# Reshaping a nanobody against an IS200-like transposase domain

Our target is a transposase IS200-like domain-containing protein: MNNQTMTEIYKNRYSAFNLHVHLVFITKYRKKILNDLHHKYFSEYVAEICKDFDAELKECNGEADHVHMLIQYPPTVQLSKLVNNLKSVTSRRMRNEFLDLRGSYAKPVLWSRSYFAGSCGGASLDIIKNYIQNQQG

Our starting binder is a nanobody: QVQLAETGGGLVQPGGARTLSCAASESVSSMLPVGWYRQAPGKPRELVAEIFMSGYLEYGDSLKGRFTISRDNAANTVNLQMNNLAPEDTALYYCNALVLEDAEVRQYWGQGTQVTVSS

Co-folded model of the target and the binder:
């Protein structure tokens, strides 16, 4: 699968697609616990998981109480499985790497059970990408 | 620009009940979460309850059982029912929302409504 700019169609032998999702995860109890280093590691973990799903992390940022992701994915990806894996793996890896995150909760959690997923396409992608890039704090 | 307006605060006797209402200028069903925070004197602001776009409810770590949040789409309000109030519930209560606007997530706060629990 070839990665291209956000306005270009991705193709394989039998399909052409331009599928992106804007994901928002929010910290459990809306705690303001994420710092710049946390966001850096989160982005790296998400990028690794995306590769396992033949997807690509295009942008990733957030604030102290939430993270934003723009992910390009192929039509063969079941989005609910990608999201469940992202939430589960990033929660575990972040809590293992950062004692301050592990100590923020009595239980082994990081994210609220609820999340946002929005589809996005051609014209809106540059706006979303710029917004996510500008959330580095 | 989202505007949030709280009502329902005031003086309450211990053991009493009160419902707070947050009226919003945009659809409450479209907010990523919308909910209630409180700040007691000398304490940090803390989550009381929030309701996600999905309808999933989340309560602050120590607040389960006495407080109930609900969303009224027809009235476009988010309501907090508080029961069995105690002096430690005395605080300024704020409505808060995260809203996705033009590919930005923006946070909005209301002005707050005071709840005072005293005999």
């Amino acid at each position: 699968m070839n990665n291209q700019t956000m306005t270009e169609i991705y193709k394989n032998r039998y399909s052409a697609f331009n599928l992106h999702v804007h994901l928002v995860f929010i910290t459990k109890y809306r705690k303001k616990i994420l710092n710049d280093l946390h966001h850096k590691y989160f982005s790296e973990y998400v990028a690794e998981i995306c590769k396992d799903f033949d997807a690509e992390l295009k942008e990733c940022n957030g604030e102290a109480d939430h993270v934003h992701m723009l992910i390009q994915y192929p039509p063969t990806v079941q989005l609910s499985k990608l999201v469940n894996n992202l939430k589960s793996v990033t929660s575990r890896r972040m809590r293992n790497e950062f004692l301050d995150l592990r100590g923020s909760y009595a239980k082994p959690v990081l994210w609220s059970r609820s999340y946002f997923a929005g589809s996005c396409g051609g014209a809106s992608l540059d706006i979303i990408k710029n917004y996510i890039q500008n959330q580095q704090g | 620009q989202v505007q949030l307006a709280e009502t329902g605060g005031g003086l309450v006797q211990p053991g009493g009940a009160r419902t707070l209402s947050c009226a919003a200028s945009e659809s409450v069903s479209s907010m990523l979460p919308v909910g209630w925070y409180r700040q007691a004197p000398g304490k940090p602001r803390e989550l009381v309850a929030e309701i996600f776009m999905s309808g999933y409810l989340e309560y602050g770590d120590s607040l389960k059982g006495r407080f109930t949040i609900s969303r009224d789409n027809a009235a476009n309000t988010v309501n907090l029912q508080m029961n069995n109030l105690a002096p430690e519930d005395t605080a300024l209560y704020y409505c808060n929302a995260l809203v996705l606007e033009d590919a930005e997530v923006r946070q909005y706060w209301g002005q707050g409504t005071q709840v005072t629990v005293s005999s």

Let's look at the site. The target's strands present His22, Val24, Ile26, His66, His68 and Phe116, while its loops supply Lys28, Tyr29, Arg30, Lys32, Asp65 and Ser112 through Ser114.

From the nanobody's CDR1, Leu32 rests on target Phe116 and Pro33 on target Ile26. CDR2 puts Phe52 against that same isoleucine, and pairs Glu50 and Glu58 with target Arg30 and Lys28, respectively. CDR3 reaches from target Arg30 across to Ile127, Ile128 and Tyr131. Numbering is sequential along each chain and follows no antibody scheme.

Every structure here is computed, and every effect on binding is a model's judgment of the predicted interface, with nothing measured. Each variant is built on the current lead, which at first is our starting nanobody.

## Phe52→Asn and Gln107→Tyr

The predicted affinity with Phe52→Asn and Gln107→Tyr trails far behind that of the current lead. Binder Phe52 had covered target Ile26, Ser112 and Ser114, and Gln107 had hydrogen-bonded to target Arg30. A small, polar asparagine may be a poor substitute for that ring, but the variant cannot be placed reliably, and either swap could be responsible.

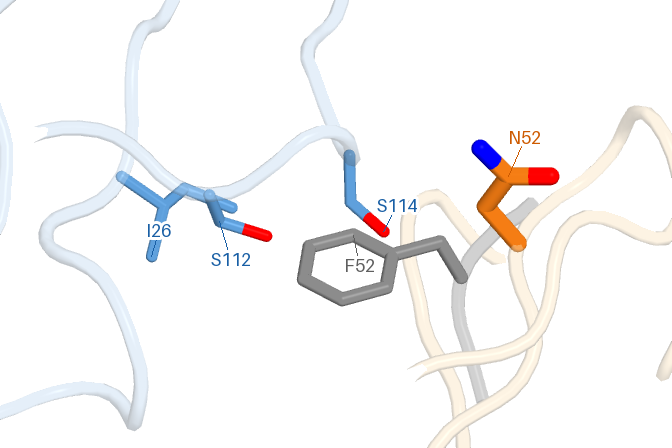
Phe52→Asn beside target Ile26, Ser112 and Ser114, with the old side chain gray, the new one orange and target residues blue. The close-ups each come from a single predicted structure, whose polar contacts are dashed; the discussion ignores those that don't recur across predictions.

## Leu100→Met and Gln107→Glu

Set against the current lead, the variant with Leu100→Met and Gln107→Glu is predicted to bind better. Binder Met100 keeps leucine's contact with target Phe116 and also reaches His22. Binder Glu107 turns a hydrogen bond into salt bridges with target Arg30 and Lys32, although it sits near the negative Asp65. Both the extra reach and the charge pairing could contribute, and we carry both swaps forward.

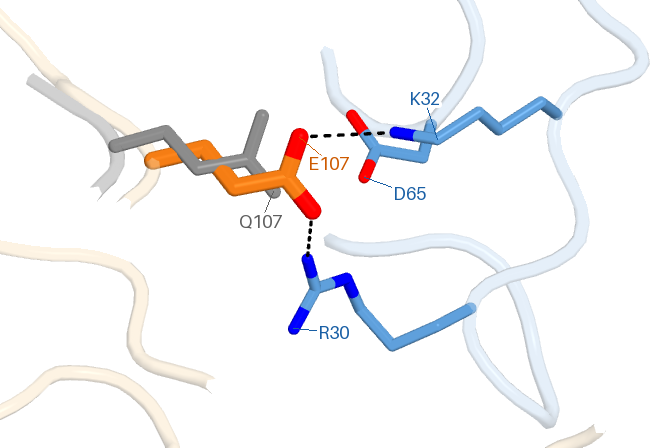
Gln107→Glu with target Arg30, Lys32 and Asp65.

## Glu50→Ile and Glu58→Val

Glu50→Ile with Glu58→Val versus the current lead: a large predicted advantage to the lead. Binder Glu50 had formed a salt bridge with target Arg30, while Glu58 had paired with target Lys28 and hydrogen-bonded to the backbone of Tyr29. Hydrocarbon side chains can do none of this, which may be why no dependable arrangement emerges.

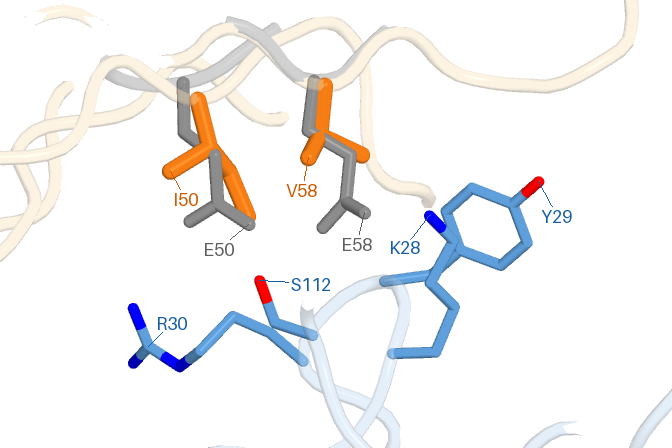
Glu58→Val and Glu50→Ile laid onto the earlier design's pose, with target Lys28, Tyr29, Arg30 and Ser112.

## Ala103→Gly and Glu104→Arg

Together, Ala103→Gly and Glu104→Arg seem to help predicted binding. Both old residues had leaned on target Tyr131, the alanine also on Ile128. Now binder Gly103 only grazes target His22 and His68, and Arg104 brushes the latter. Next door, though, binder Val105 gains contact with target Val24, so perhaps the loop settles differently against the strands. This becomes the current lead.

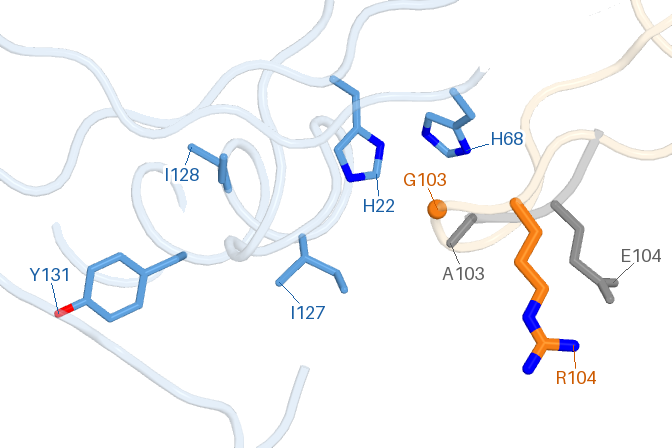
Ala103→Gly and Glu104→Arg with target His22, His68, Ile127, Ile128 and Tyr131.

## Tyr56→Phe and Glu107→Gln

For Tyr56→Phe with Glu107→Gln, the computed effect on binding is unfavorable. The ring at binder position 56 still lies against target Arg113 and Ser114 without its hydroxyl. Binder Gln107 offers target Arg30 a hydrogen bond in place of the salt bridges, and Val105 loses target Val24. The missing charge is a plausible cause, though the hydroxyl may matter too.

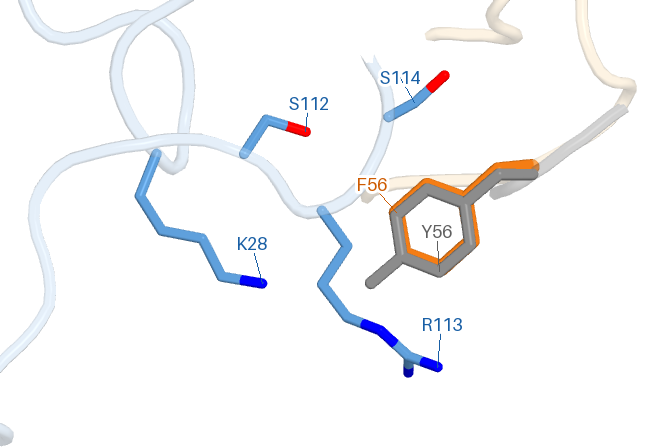
Tyr56→Phe with target Lys28, Ser112, Arg113 and Ser114.

## Asn96→Glu and Leu98→Tyr

The modelled affinity with Asn96→Glu and Leu98→Tyr falls far below the current lead's. Binder Asn96 had hydrogen-bonded to target Arg30, and Leu98 had nestled against target Ile26 and Arg30. You might expect an acid to suit arginine, but both replacements are larger and may crowd this spot. The modelled complex is too uncertain to tell us.

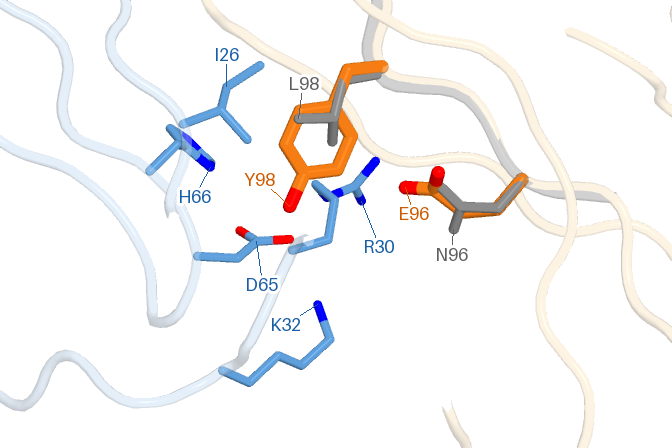
Leu98→Tyr and Asn96→Glu laid onto the earlier design's pose, with target Ile26, Arg30, Lys32, Asp65 and His66.

## Gly103→Ala and Glu107→Asn

Compared with the current lead, the variant with Gly103→Ala and Glu107→Asn shows inferior predicted binding. Binder Ala103 skims target His22 and His68, just as glycine did. The shorter, neutral Asn107 hydrogen-bonds to target Asp65 but gives up the salt bridges, again suggesting that the charge is useful. Elsewhere, binder Glu58 trades its hydrogen bond with the target's Tyr29 backbone for one with Ser112.

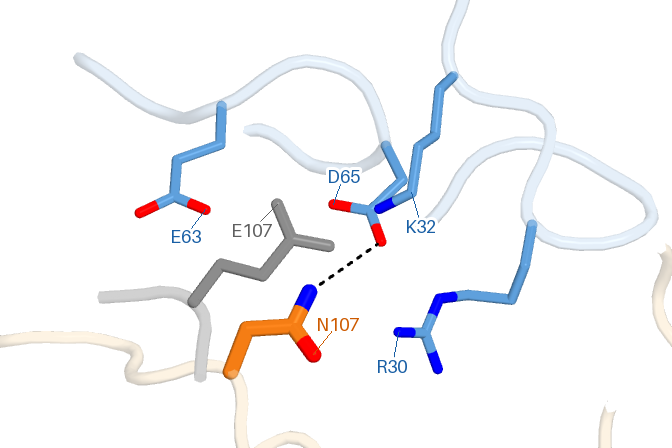
Glu107→Asn with target Arg30, Lys32, Glu63 and Asp65.

## Pro33→Glu and Gly103→Tyr

Weigh Pro33→Glu and Gly103→Tyr against the current lead, and the prediction favors the lead by a wide margin. Binder Glu33 keeps target Ile26 and adds a salt bridge to Arg30, while Tyr103 spreads over target Ser124, Ile127, Ile128 and Tyr131. But binder Glu50 loses its own bridge to that arginine, and Glu58 its bond to the target backbone. The new contacts may be displacing more valuable ones.

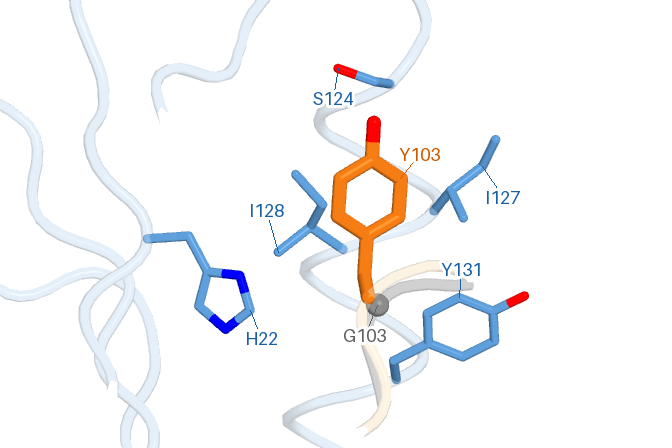
Gly103→Tyr with target Ser124, Ile127, Ile128 and Tyr131, the old binder laid onto the new pose.

## Asn96→Lys and Arg104→Ser

Asn96→Lys with Arg104→Ser seems to hurt predicted binding badly. Binder Arg104 had only brushed target His68, whereas Asn96 had hydrogen-bonded to target Arg30. A lysine there would bring positive charge toward the arginine, so repulsion is a reasonable guess, although we have no trustworthy pose to check it against.

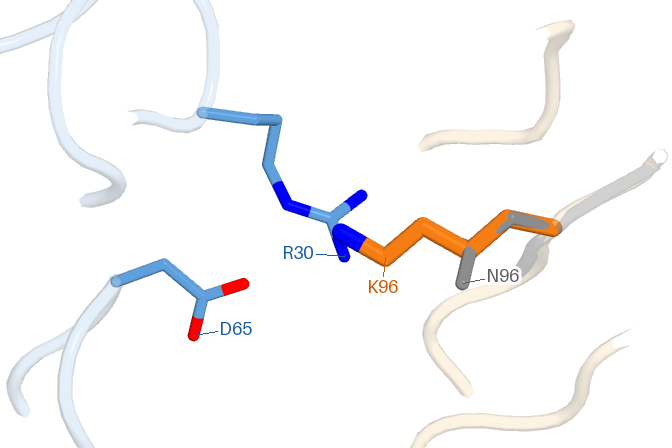
Asn96→Lys laid onto the earlier design's pose, with target Arg30 and Asp65.

## Arg106→Glu and Glu107→Asn

The expected effect of Arg106→Glu with Glu107→Asn on binding is unfavorable. Binder position 106 has no consistent target contact before or after. Binder Asn107 loses the salt bridges and hardly reaches target Arg30, Lys32 and Asp65, and Val105 slips off target Val24. Apparently an acid one position along cannot stand in for Glu107.

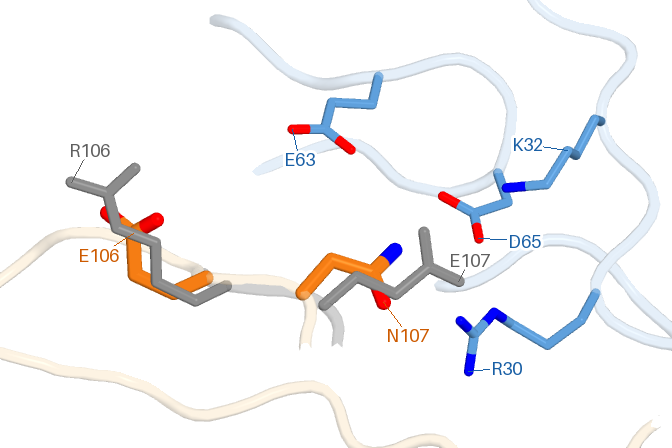
Glu107→Asn and Arg106→Glu with target Arg30, Lys32, Glu63 and Asp65.

## Phe52→Ser and Glu58→Met

The affinity computed for Phe52→Ser with Glu58→Met lags far behind that of the current lead. Serine removes the binder's ring from target Ile26, Ser112 and Ser114, and methionine removes the acid that held target Lys28 and the Tyr29 backbone. No convincing complex results, perhaps because CDR2 loses packing and charge pairing at once.

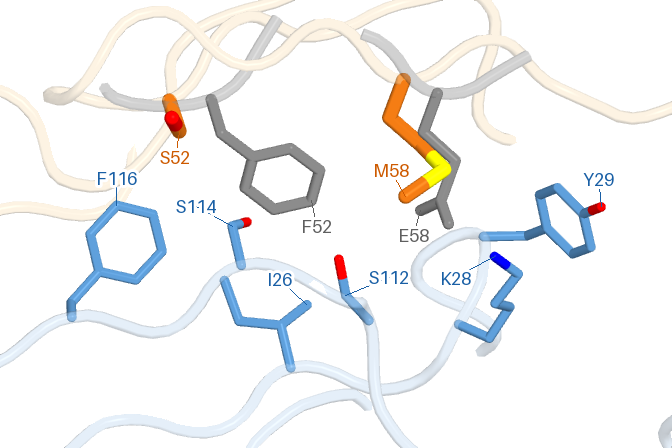
Glu58→Met and Phe52→Ser with target Ile26, Lys28, Tyr29, Ser112, Ser114 and Phe116.

## Tyr59→Trp and Met100→Leu

Beside the current lead, the variant with Tyr59→Trp and Met100→Leu is about indistinguishable in predicted binding. Either ring at binder position 59 only grazes target Tyr29. Binder Leu100 keeps target Phe116 but lacks methionine's contact with His68, and binder Glu58 loses its bond to the target backbone. Those losses appear tolerable here, but with no gain we keep the lead.

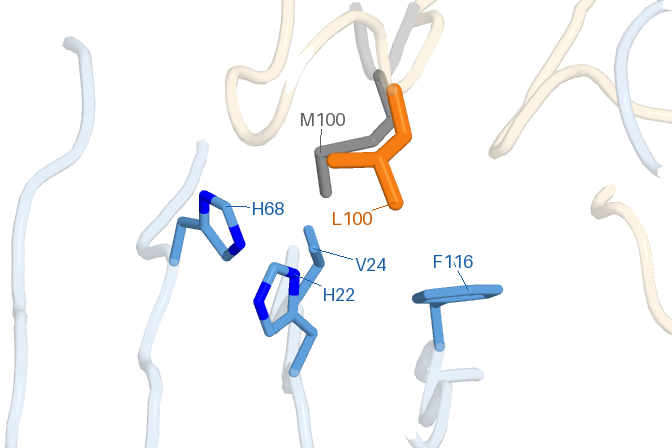
Met100→Leu with target His22, Val24, His68 and Phe116.

## Leu32→Ile and Pro33→Leu

Leu32→Ile with Pro33→Leu versus the current lead: the predicted advantage goes to the variant. Binder Ile32 stays on target Phe116, while Leu33 keeps target Ile26 and extends to Arg30, whose long side chain offers packing surface as well as charge. Binder Glu58 adds a hydrogen bond to target Ser112. These gains may outweigh binder Leu98 leaving target Ile26 and Glu107 losing its bridge to target Lys32. Both swaps go forward.

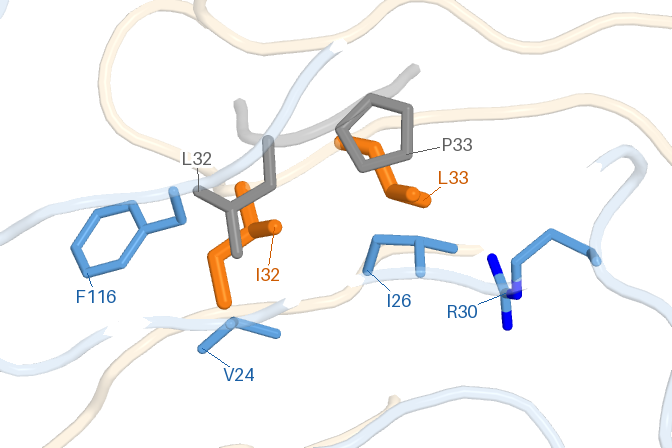
Leu32→Ile and Pro33→Leu with target Val24, Ile26, Arg30 and Phe116.

## Leu33→Phe and Ser54→Thr

Leu33→Phe with Ser54→Thr appears to do great harm to modelled binding. Binder Phe33 retains target Ile26 but touches Ser114 instead of Arg30, and binder Thr54 loses serine's hydrogen bond to that same Ser114. Binder Phe52, Leu98 and Met100 also lose target Ser112, Arg30 and His68, respectively. Such widespread losses suggest that the added bulk disturbs the fit.

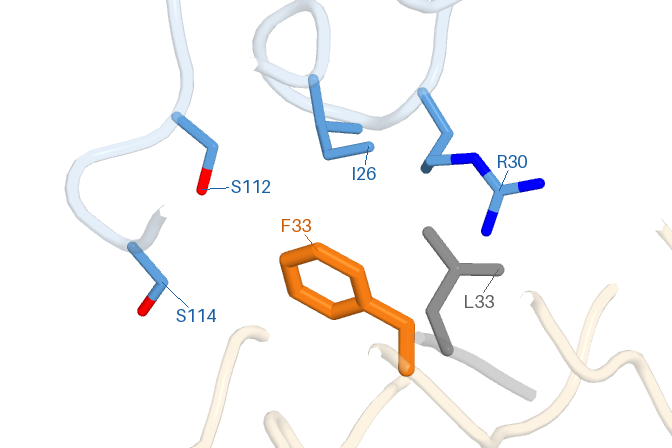
Leu33→Phe with target Ile26, Arg30, Ser112 and Ser114.

## Leu33→Pro and Met100→Leu

For Leu33→Pro with Met100→Leu, the predicted effect on binding is unfavorable. Binder Pro33 no longer reaches target Arg30, and Leu100 keeps target His22 and Phe116 but misses His68. Other contacts appear, including binder Ile32 on target Val24 and the bridge from Glu107 to target Lys32, yet they seem not to make up for the shorter reach.

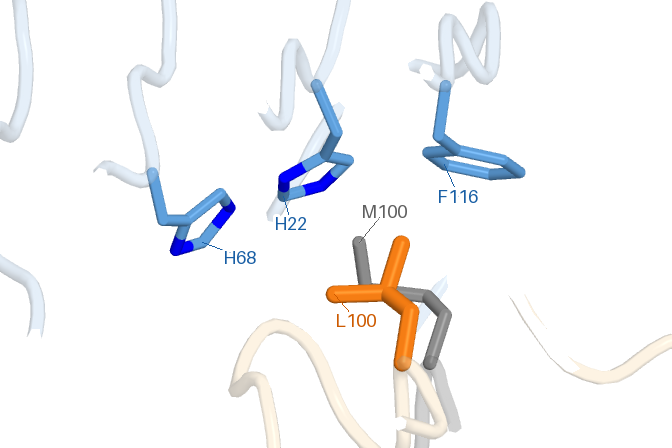
Met100→Leu with target His22, His68 and Phe116, the old binder laid onto the new pose.

## Val105→Ser and Glu107→Gln

The affinity expected from Val105→Ser with Glu107→Gln trails that of the current lead. Binder Val105 had sat against target Val24, His66 and His68, whereas serine hydrogen-bonds to the histidines. Binder Gln107 replaces the salt bridge with hydrogen bonds to target Arg30, Glu63 and Asp65, and Leu98 shifts from target Arg30 to His66. Extra hydrogen bonds may not repay lost packing and charge, since polar groups must shed water to form them.

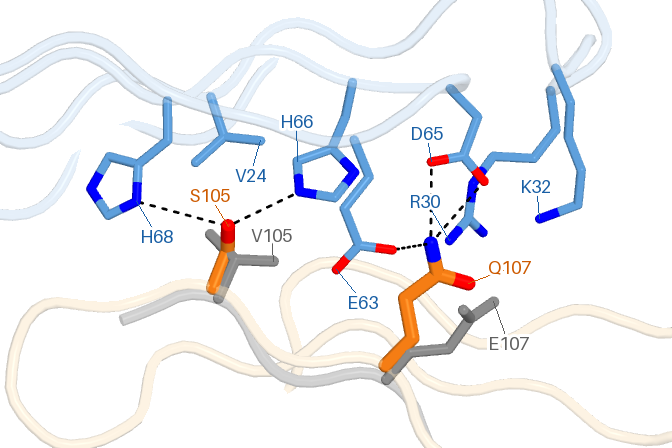
Val105→Ser and Glu107→Gln with target Val24, Arg30, Glu63, Asp65, His66 and His68.

## Leu33→Pro and Tyr56→Phe

Set against the current lead, the variant with Leu33→Pro and Tyr56→Phe is predicted to bind far worse. Binder Pro33 again gives up target Arg30. Binder Phe56 stays against target Arg113 and Ser114 but cannot make tyrosine's hydrogen bond to Lys28. The same proline cost less when paired with Met100→Leu, which hints that the hydroxyl matters.

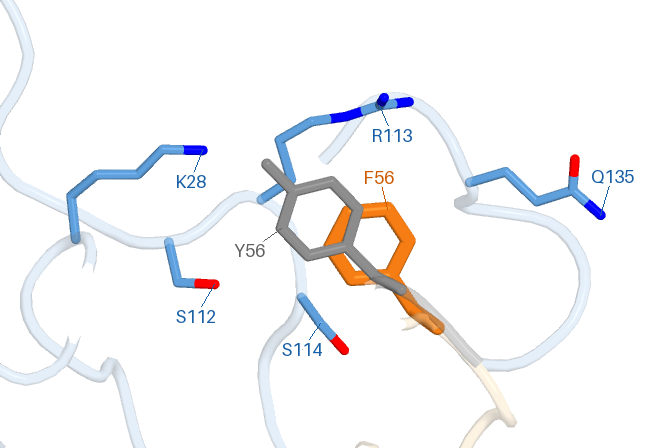
Tyr56→Phe with target Lys28, Ser112, Arg113, Ser114 and Gln135.

## Met53→Tyr and Tyr56→Asp

Met53→Tyr with Tyr56→Asp versus the current lead: roughly a tie in predicted binding. Binder Tyr53 rests on target Phe116 as methionine did. Binder Asp56 gives up target Lys28 and Arg113 but hydrogen-bonds to Ser114, so one polar contact may substitute for another. Binder Ile32 also gains target Val24, while Met100 loses target His68. Neither swap is kept.

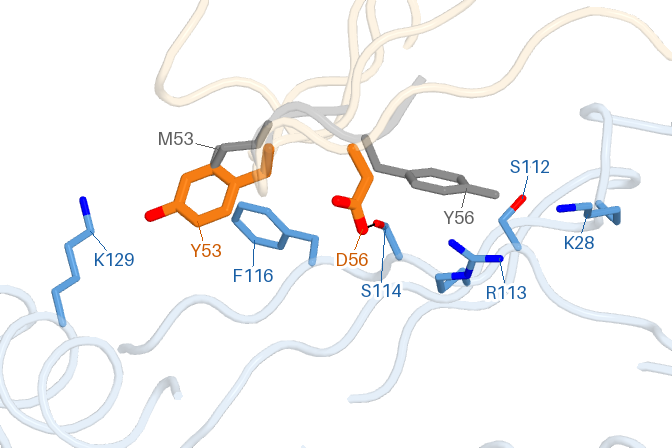
Tyr56→Asp and Met53→Tyr with target Lys28, Arg113, Ser114 and Phe116.

## What this target wants from a binder

Our best design carries Leu32→Ile, Pro33→Leu, Leu100→Met, Ala103→Gly, Glu104→Arg and Gln107→Glu. Its interface is confidently modelled, and it is predicted to bind far better than the start.

Here is its sequence: QVQLAETGGGLVQPGGARTLSCAASESVSSMILVGWYRQAPGKPRELVAEIFMSGYLEYGDSLKGRFTISRDNAANTVNLQMNNLAPEDTALYYCNALVMEDGRVREYWGQGTQVTVSS

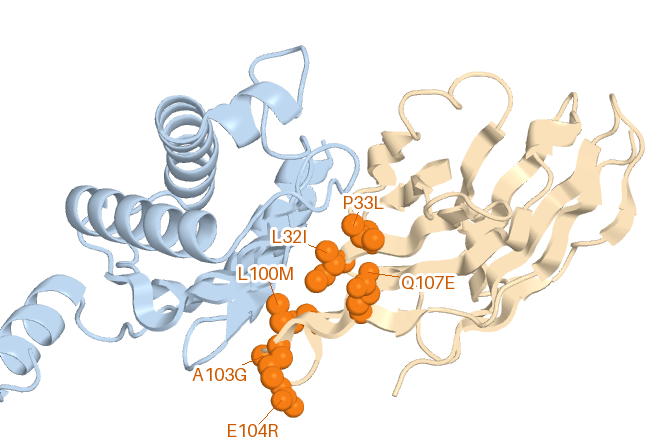
The whole final complex, with the target pale blue, the binder pale orange and the side chains that differ from the start as orange spheres.

Because the swaps come in pairs, what we take home about any single position is an inference. The predictions favor surrounding target Arg30 with acids at binder positions 50 and 107, a small amide at 96, and leucines at 33 and 98. They also favor binder Glu58 against target Lys28 and Tyr29.

Over the strands, they favor hydrophobic side chains: binder Phe52 on target Ile26, Ile32 and Met53 on target Phe116, a flexible Met100 reaching target His22 and His68, and Val105 on target Val24. Binder position 53 seems to accept tyrosine too, and position 56 fares best with a side chain that can hydrogen-bond.

They argue against neutralizing the binder's interface acids, shrinking Phe52, putting charge at 33 or 96, or forcing aromatic rings into 33, 98 or 103. Above all, the predictions favor new contacts that leave the network around target Arg30 intact.